User: The target is antibiotic biosynthesis monooxygenase from Novosphingobium.

Target sequence: MILVIGTFRIPPENLALALPLAERVVHATRAEDGCIAYSYAQDLLDPGLIHVSEKWRDRAALDAHFKTAHMQAWITERASLALHDRAIRVFESDEGVAV

Starting minibinder sequence: QKSLANMSEYQRMFVEYIQSEKAREIEEKAEEFQEELEEAQEDGDGNAEDFEALIDAFDAEIEAIQEFYSRIIRLYLALA

This is the structural model for those sequences.
């Protein structure tokens, strides 16, 4: 199983423009084969900070995700939103243990 | 971000022109990036790390473009 965890920033003044674009990519990504979970979340104390949490069945599913039209569109759309300070890491993991 | 309402009509026209040039440059980089992705897919054993490297380079170029044009506007308004 693959975990993708990190953050990126969008200037707070651009968040209203970002929301429909992010909603579109999140909805499309959640429908991909091998997508177990996919979320963007605004930080409660830092309005321009966006948390990313993803789970993928395997590396092949994640590789296919980057080739999708909706992901490629999002990458170019977020350039106009001044997305910056992208800090995202990929981890190989088991399912973990419920606590 | 500065309000256009606080600027003269001449200053607004210049700022809008600079923002238009920024948008054009970003669009050109986005087209180049899409070509790079297509080539990586066709050549490839494409994996998440290879595409991540292309995305990181693209994001860095966009950040540089955003900063360059912001400096032009800031300097112009400081001198006007």
């Amino acid at each position: 199983m693959i975990l993708v965890i990190g953050t990126f920033r969008i200037p707070p003044e651009n968040l209203a423009l970002a929301l429909p674009l992010a909603e579109r990519v999140v909805h499309a990504t959640r429908a991909e084969d091998g997508c177990i979970a996919y979320s963007y979340a605004q930080d409660l104390l830092d309005p321009g900070l966006i948390h990313v949490s993803e789970k993928w069945r395997d590396r092949a599913a994640l590789d296919a995700h980057f080739k999708t039209a909706h992901m490629q569109a999002w990458i170019t759309e977020r350039a106009s939103l001044a997305l910056h300070d992208r800090a995202i890491r990929v981890f190989e993991s088991d399912e973990g243990v419920a606590v | 971000q500065k309000s256009l309402a606080n600027m003269s009509e001449y200053q607004r026209m210049f700022v809008e022109y600079i923002q238009s040039e920024k948008a054009r440059e970003i669009e050109e980089k986005a087209e180049e990036f899409q070509e790079e992705l297509e080539e990586a897919q066709e050549d490839g054993d494409g994996n998440a790390e290879d595409f991540e490297a292309l995305i990181d380079a693209f994001d860095a170029e966009i950040e540089a473009i955003q900063e360059f044009y912001s400096r032009i506007i800031r300097l112009y308004l400081a001198l006007a």

Advisor: All structures and binding changes here are computational predictions, unconfirmed by measurement.

User: Does mutating the binder with D56Y and F58L enhance binding?

Advisor: No, it reduces predicted binding, so the starting design remains the reference, our best so far. In the binder's third helix, D56 forms a salt bridge with target R86, and F58 lies against target I75, T76 and A79. Losing the charge or the ring could matter, but this candidate cannot be placed reliably on the target.

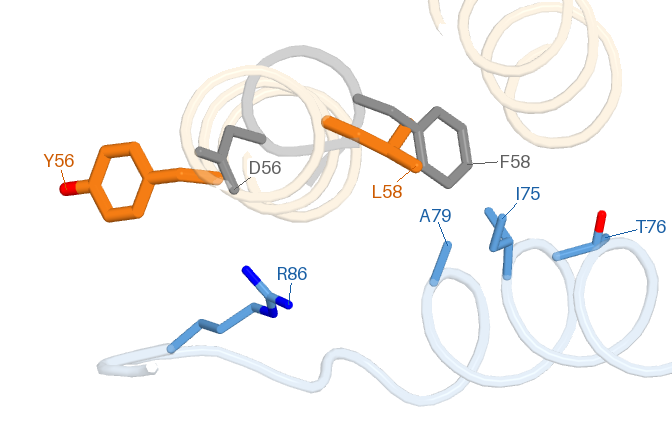
D56Y and F58L near target I75, T76, A79 and R86, with old side chains gray, new ones orange and target residues blue. Only one of the repeated predictions is pictured each time, with dashes for its possible hydrogen bonds; the discussion ignores those that don't recur across predictions.

User: Does the A48V candidate gain or lose affinity?

Advisor: Neither is predicted, so the reference stands. A48, early in the third helix, nestles against target L62 and F66 and hydrogen-bonds to target D63 through its backbone. Valine keeps only the F66 contact.

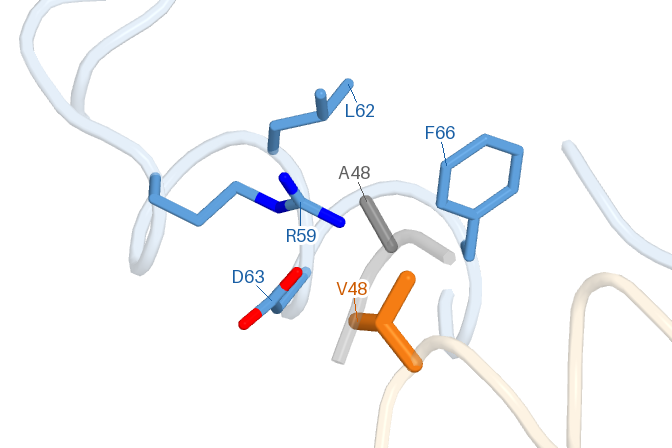
A48V beside target R59, L62, D63 and F66.

User: Do N47A, E52I and F58H together tend to improve or spoil binding?

Advisor: They seem to do neither in the model, and are not kept. Loop position 47 only grazes target D63 either way. I52 trades a salt bridge with target R86 for nonpolar contact with target F66, while H58 merely brushes target I75. Binder E49 gains a salt bridge to target R59, so gains and losses may cancel.

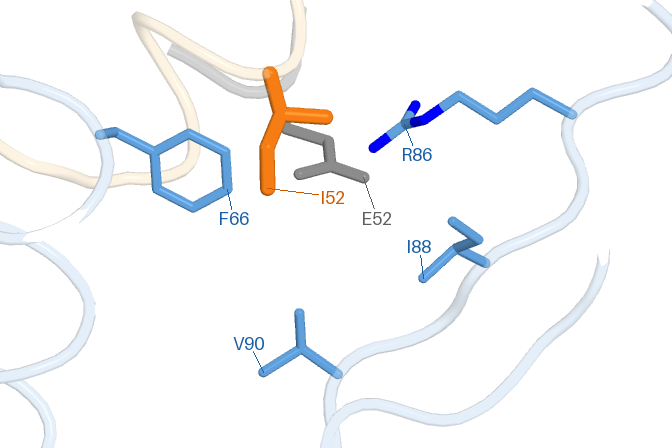
E52I with target F66, R86, I88 and V90.

User: Is binding lower or higher after G46A?

Advisor: Higher, by prediction, making this the new reference. The loop glycine skims target D63 and K67, and alanine skims only K67, so contacts don't explain the gain. Alanine may restrict the flexible loop between the second and third helices.

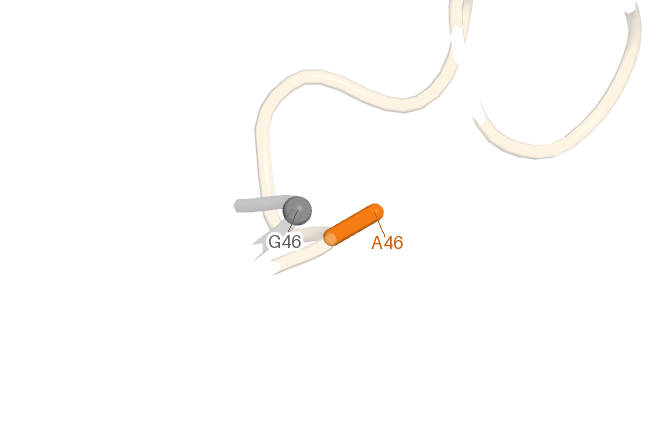
G46A, with no target residue close enough to be drawn.

User: Suppose someone swaps in A48L. Is that an upgrade?

Advisor: No, a predicted downgrade, and it is dropped. No dependable bound arrangement emerges. Since valine is tolerated, the space alanine occupies by target L62, D63 and F66 is probably too tight for the longer leucine.

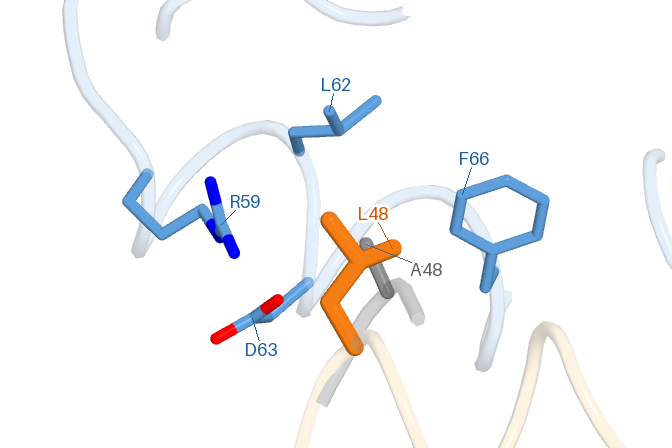
A48L among target R59, L62, D63 and F66.

User: If I introduce E49Q, does binding go down?

Advisor: No, predicted binding holds steady, and E49 stays. Both side chains make only glancing contact with target R59 from the third helix, suggesting that the charge contributes little here.

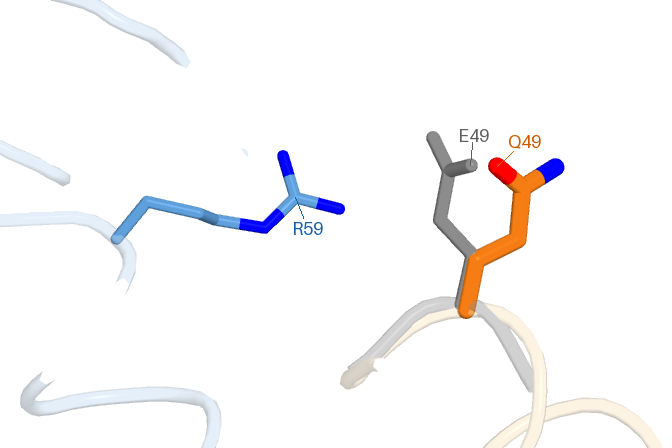
E49Q next to target R59.

User: Does the candidate with L37M and Q41T enhance binding?

Advisor: Yes, predicted binding improves greatly, and it becomes the reference. Both sit in the second helix. M37 rests against target Q72 as leucine does. T41 keeps glutamine's contact with target K67, but hydrogen-bonds to target Q72 instead of the target's F66 backbone. Binder F58 also picks up contact with target T76. A short hydroxyl side chain and a flexible neighbor may fit better around Q72, though their contributions can't be separated.

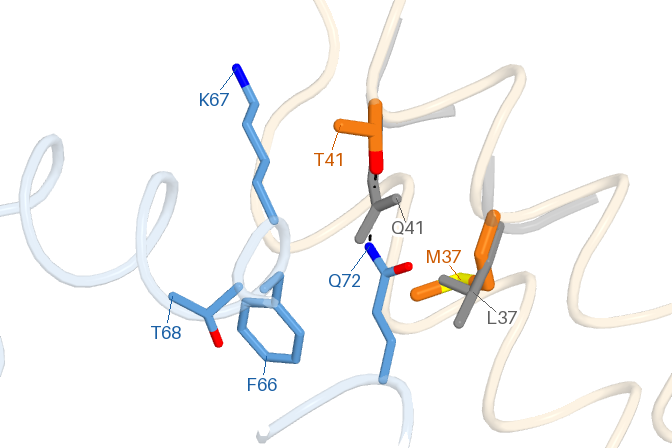
L37M and Q41T with target F66, K67, T68 and Q72.

User: With F33N, E52R and I62A, is affinity gained or lost?

Advisor: Predicted affinity is lost, so none carries forward. In the second helix, F33 covers target I75 and T76, whereas asparagine hardly reaches T76. R52 replaces the salt bridge to target R86 with like-charge proximity, and A62 still meets target A79. Despite new contacts elsewhere, binder F58 loses target T76 and A79. Both repulsion and thinner nonpolar cover are plausible causes.

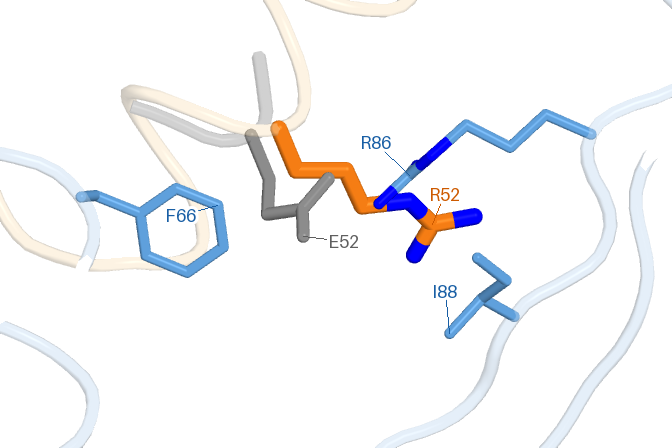
E52R near target F66, R86 and I88.

User: Does A30I tend to improve or spoil binding?

Advisor: Neither, according to the prediction, and the reference is unchanged. Alanine and isoleucine both meet target T76 from the second helix, so the extra bulk seems tolerated but unrewarded.

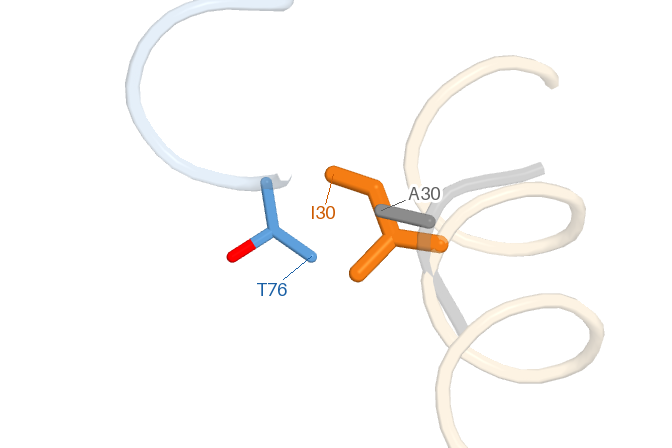
A30I beside target T76.

User: Is binding lower or higher after A30L and I62V?

Advisor: Much lower in the model, so both are discarded. L30 still meets target T76, but shortening I62 in the third helix leaves only faint contact with target A79, and binder F58 loses T76. Packing along this target helix may loosen, though neither mutation can be blamed alone.

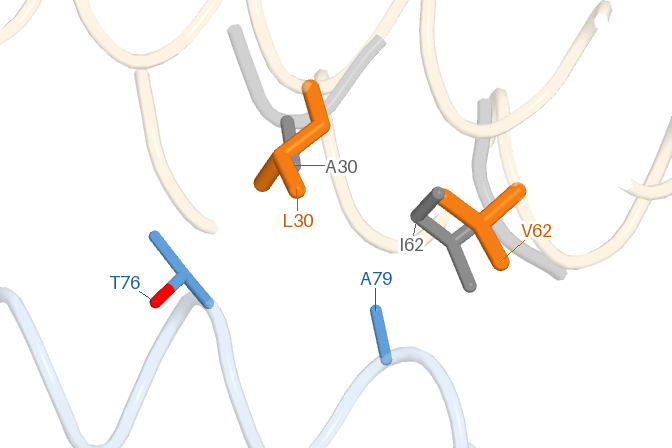
A30L and I62V with target T76 and A79.

User: Would F58T with Q66Y be an upgrade?

Advisor: No, a large predicted downgrade, and the reference stands. T58 gives up the ring's contacts with target I75 and T76 and scarcely reaches target A79. Further along the third helix, Y66 keeps target A82 and reaches target P11 and E13, but loses glutamine's hydrogen bond to the A79 backbone. Binder A30 and F33 also leave T76. The new contacts apparently cannot offset this disruption.

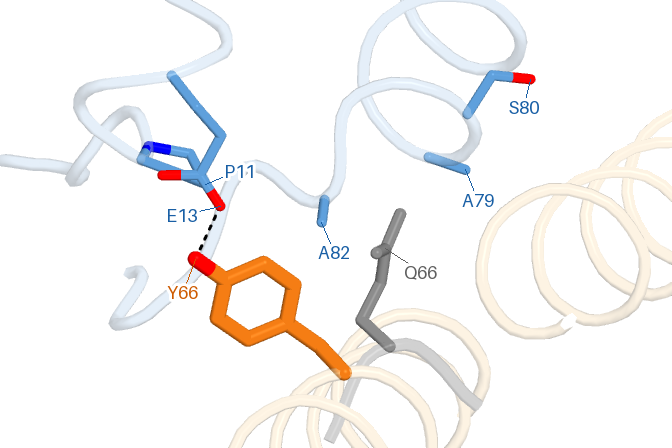
Q66Y with target P11, E13, A79, S80 and A82.

User: If I introduce N47L and E52D, does binding go down?

Advisor: Yes, predicted binding drops, so neither is kept. L47 presses closer than asparagine to target D63, setting a nonpolar group against a charge. D52 preserves the salt bridge with target R86 but loses glutamate's contact with target F66. Either could be responsible.

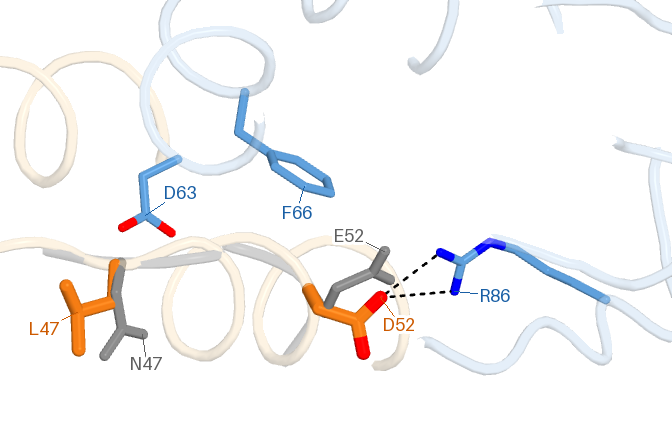
N47L and E52D near target D63, F66 and R86.

User: Do Q34M, D56K and F58R enhance binding?

Advisor: No, they sharply reduce predicted binding and are dropped. The model finds no trustworthy placement, so the new contacts are unknown. Q34 normally meets target T76. Lysine at 56 might repel target R86, aspartate's partner, and arginine at 58 would bring charge to the largely nonpolar patch of target I75, T76 and A79.

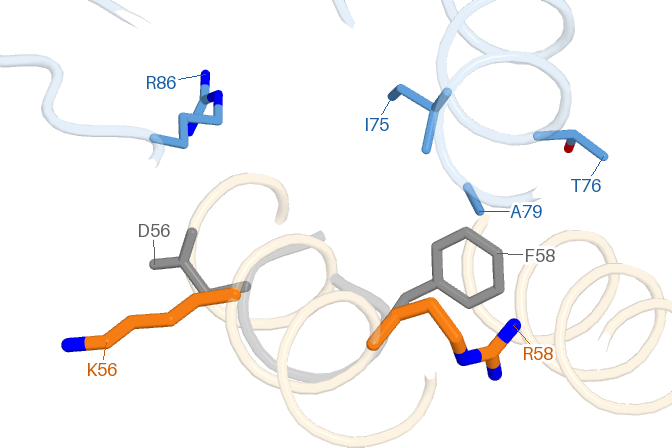
D56K and F58R with target I75, T76, A79 and R86.

User: Does Q66H gain or lose affinity?

Advisor: It gains predicted affinity and becomes the reference. Histidine keeps glutamine's hydrogen bond to the target's A79 backbone and its contact with target A82, while adding target S80. The compact ring appears to supply more surface without sacrificing the polar anchor.

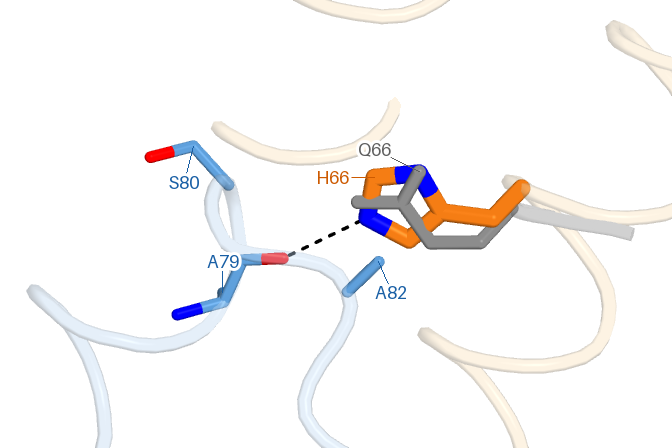
Q66H against target A79, S80 and A82.

User: Do A30V, F33I and D45G tend to improve or spoil binding?

Advisor: They tend to improve it in the model, and all join the reference. V30 keeps target T76, I33 touches target I75 and T76 more lightly than phenylalanine, and loop position 45 makes no lasting target contact either way. Meanwhile, binder M37 reaches I75 and the backbone of binder A46 hydrogen-bonds to target K67. The binder may settle better overall, but no single mutation earns the credit.

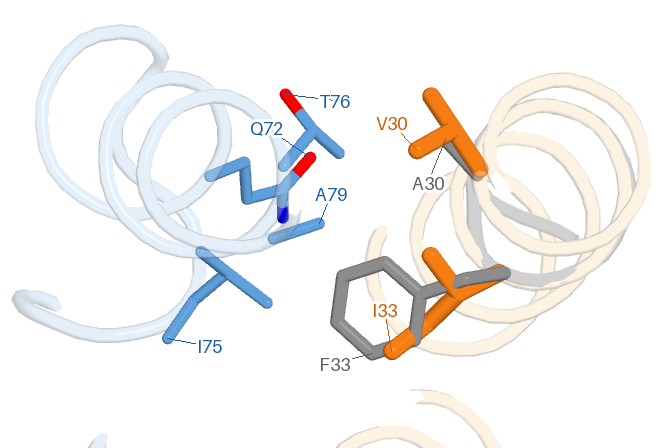
A30V and F33I with target Q72, I75, T76 and A79.

User: Is binding lower or higher after A48V, E52M and S70G?

Advisor: Essentially the same by prediction, so the reference stays. V48 retains target L62, F66 and the backbone bond to target D63, and also reaches target R59. M52 keeps F66 but forfeits the salt bridge to target R86. Position 70, in the third helix, stays clear of the target.

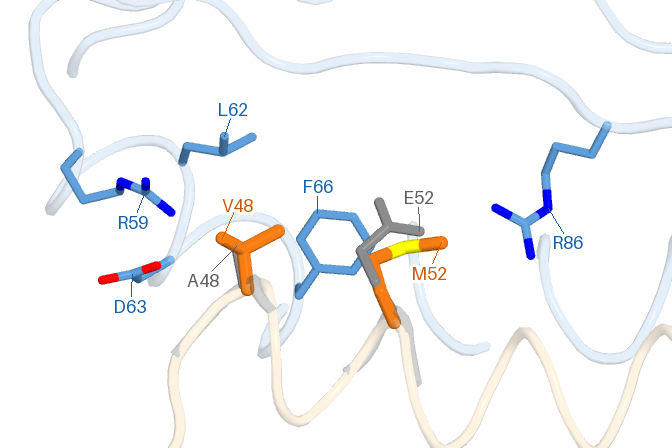
A48V and E52M with target R59, L62, D63, F66 and R86.

User: Suppose someone swaps in I33R. Is that an upgrade?

Advisor: No, a steep predicted downgrade, and I33 stays. Isoleucine only brushes target I75 and T76, and arginine makes no steady target contact. That small loss hardly explains the drop. Perhaps position 33 needs a nonpolar side chain to support the binder's own helix packing.

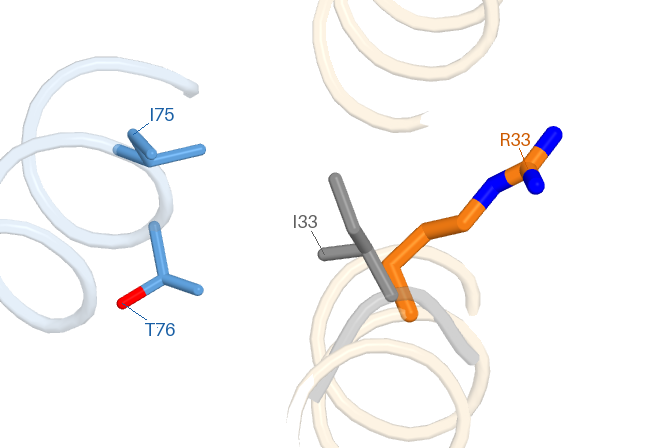
I33R near target I75 and T76.

User: If I introduce E52M alone, does binding go down?

Advisor: No, it is predicted to hold steady, and E52 is retained. Methionine loses the salt bridge with target R86, keeps target F66 and adds target V90. Nonpolar contact seems able to substitute for the charge pair.

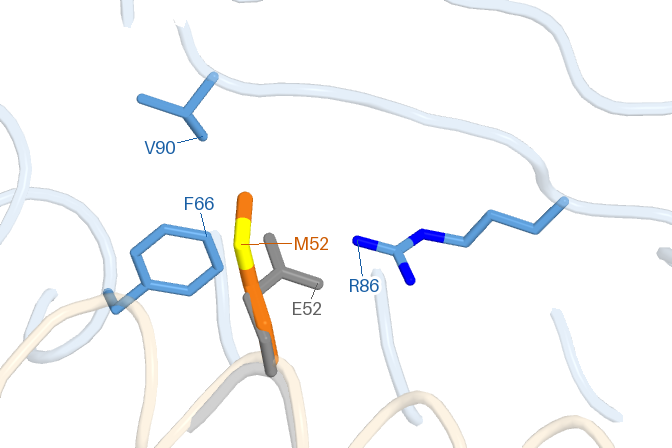
E52M with target F66, R86 and V90.

User: Which design is best overall, and what does this target want?

Advisor: The best carries A30V, F33I, L37M, Q41T, D45G, G46A and Q66H, and is predicted to bind far better than the start.

Final sequence: QKSLANMSEYQRMFVEYIQSEKAREIEEKVEEIQEEMEEATEDGGANAEDFEALIDAFDAEIEAIHEFYSRIIRLYLALA

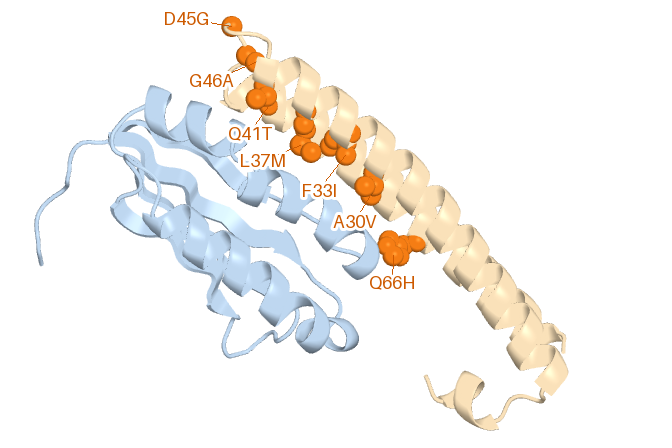
The final complex, with the target pale blue, the binder pale orange and side chains that differ from the start as orange spheres.

The predictions favor nonpolar cover over target F66, I75, T76 and A79, supplied by binder V30, M37, F51, I55, F58 and I62, with a nonpolar residue at 33. Around that core, they favor M37 paired with T41 at target Q72, alanine at loop position 46, a small side chain at 48, and histidine at 66 bonding to the target's A79 backbone. Binder D56 and D59 pair with target R86 and R78, though neither is tested alone. Position 52 accepts glutamate or methionine, both of which reach target F66.

The predictions argue against arginine at 33 and leucine at 48. Less certainly, since these come from combined mutations, they disfavor positive charges facing target R86 and shrinking binder I62. Replacing binder F58 also looks risky, although a candidate with histidine there holds level.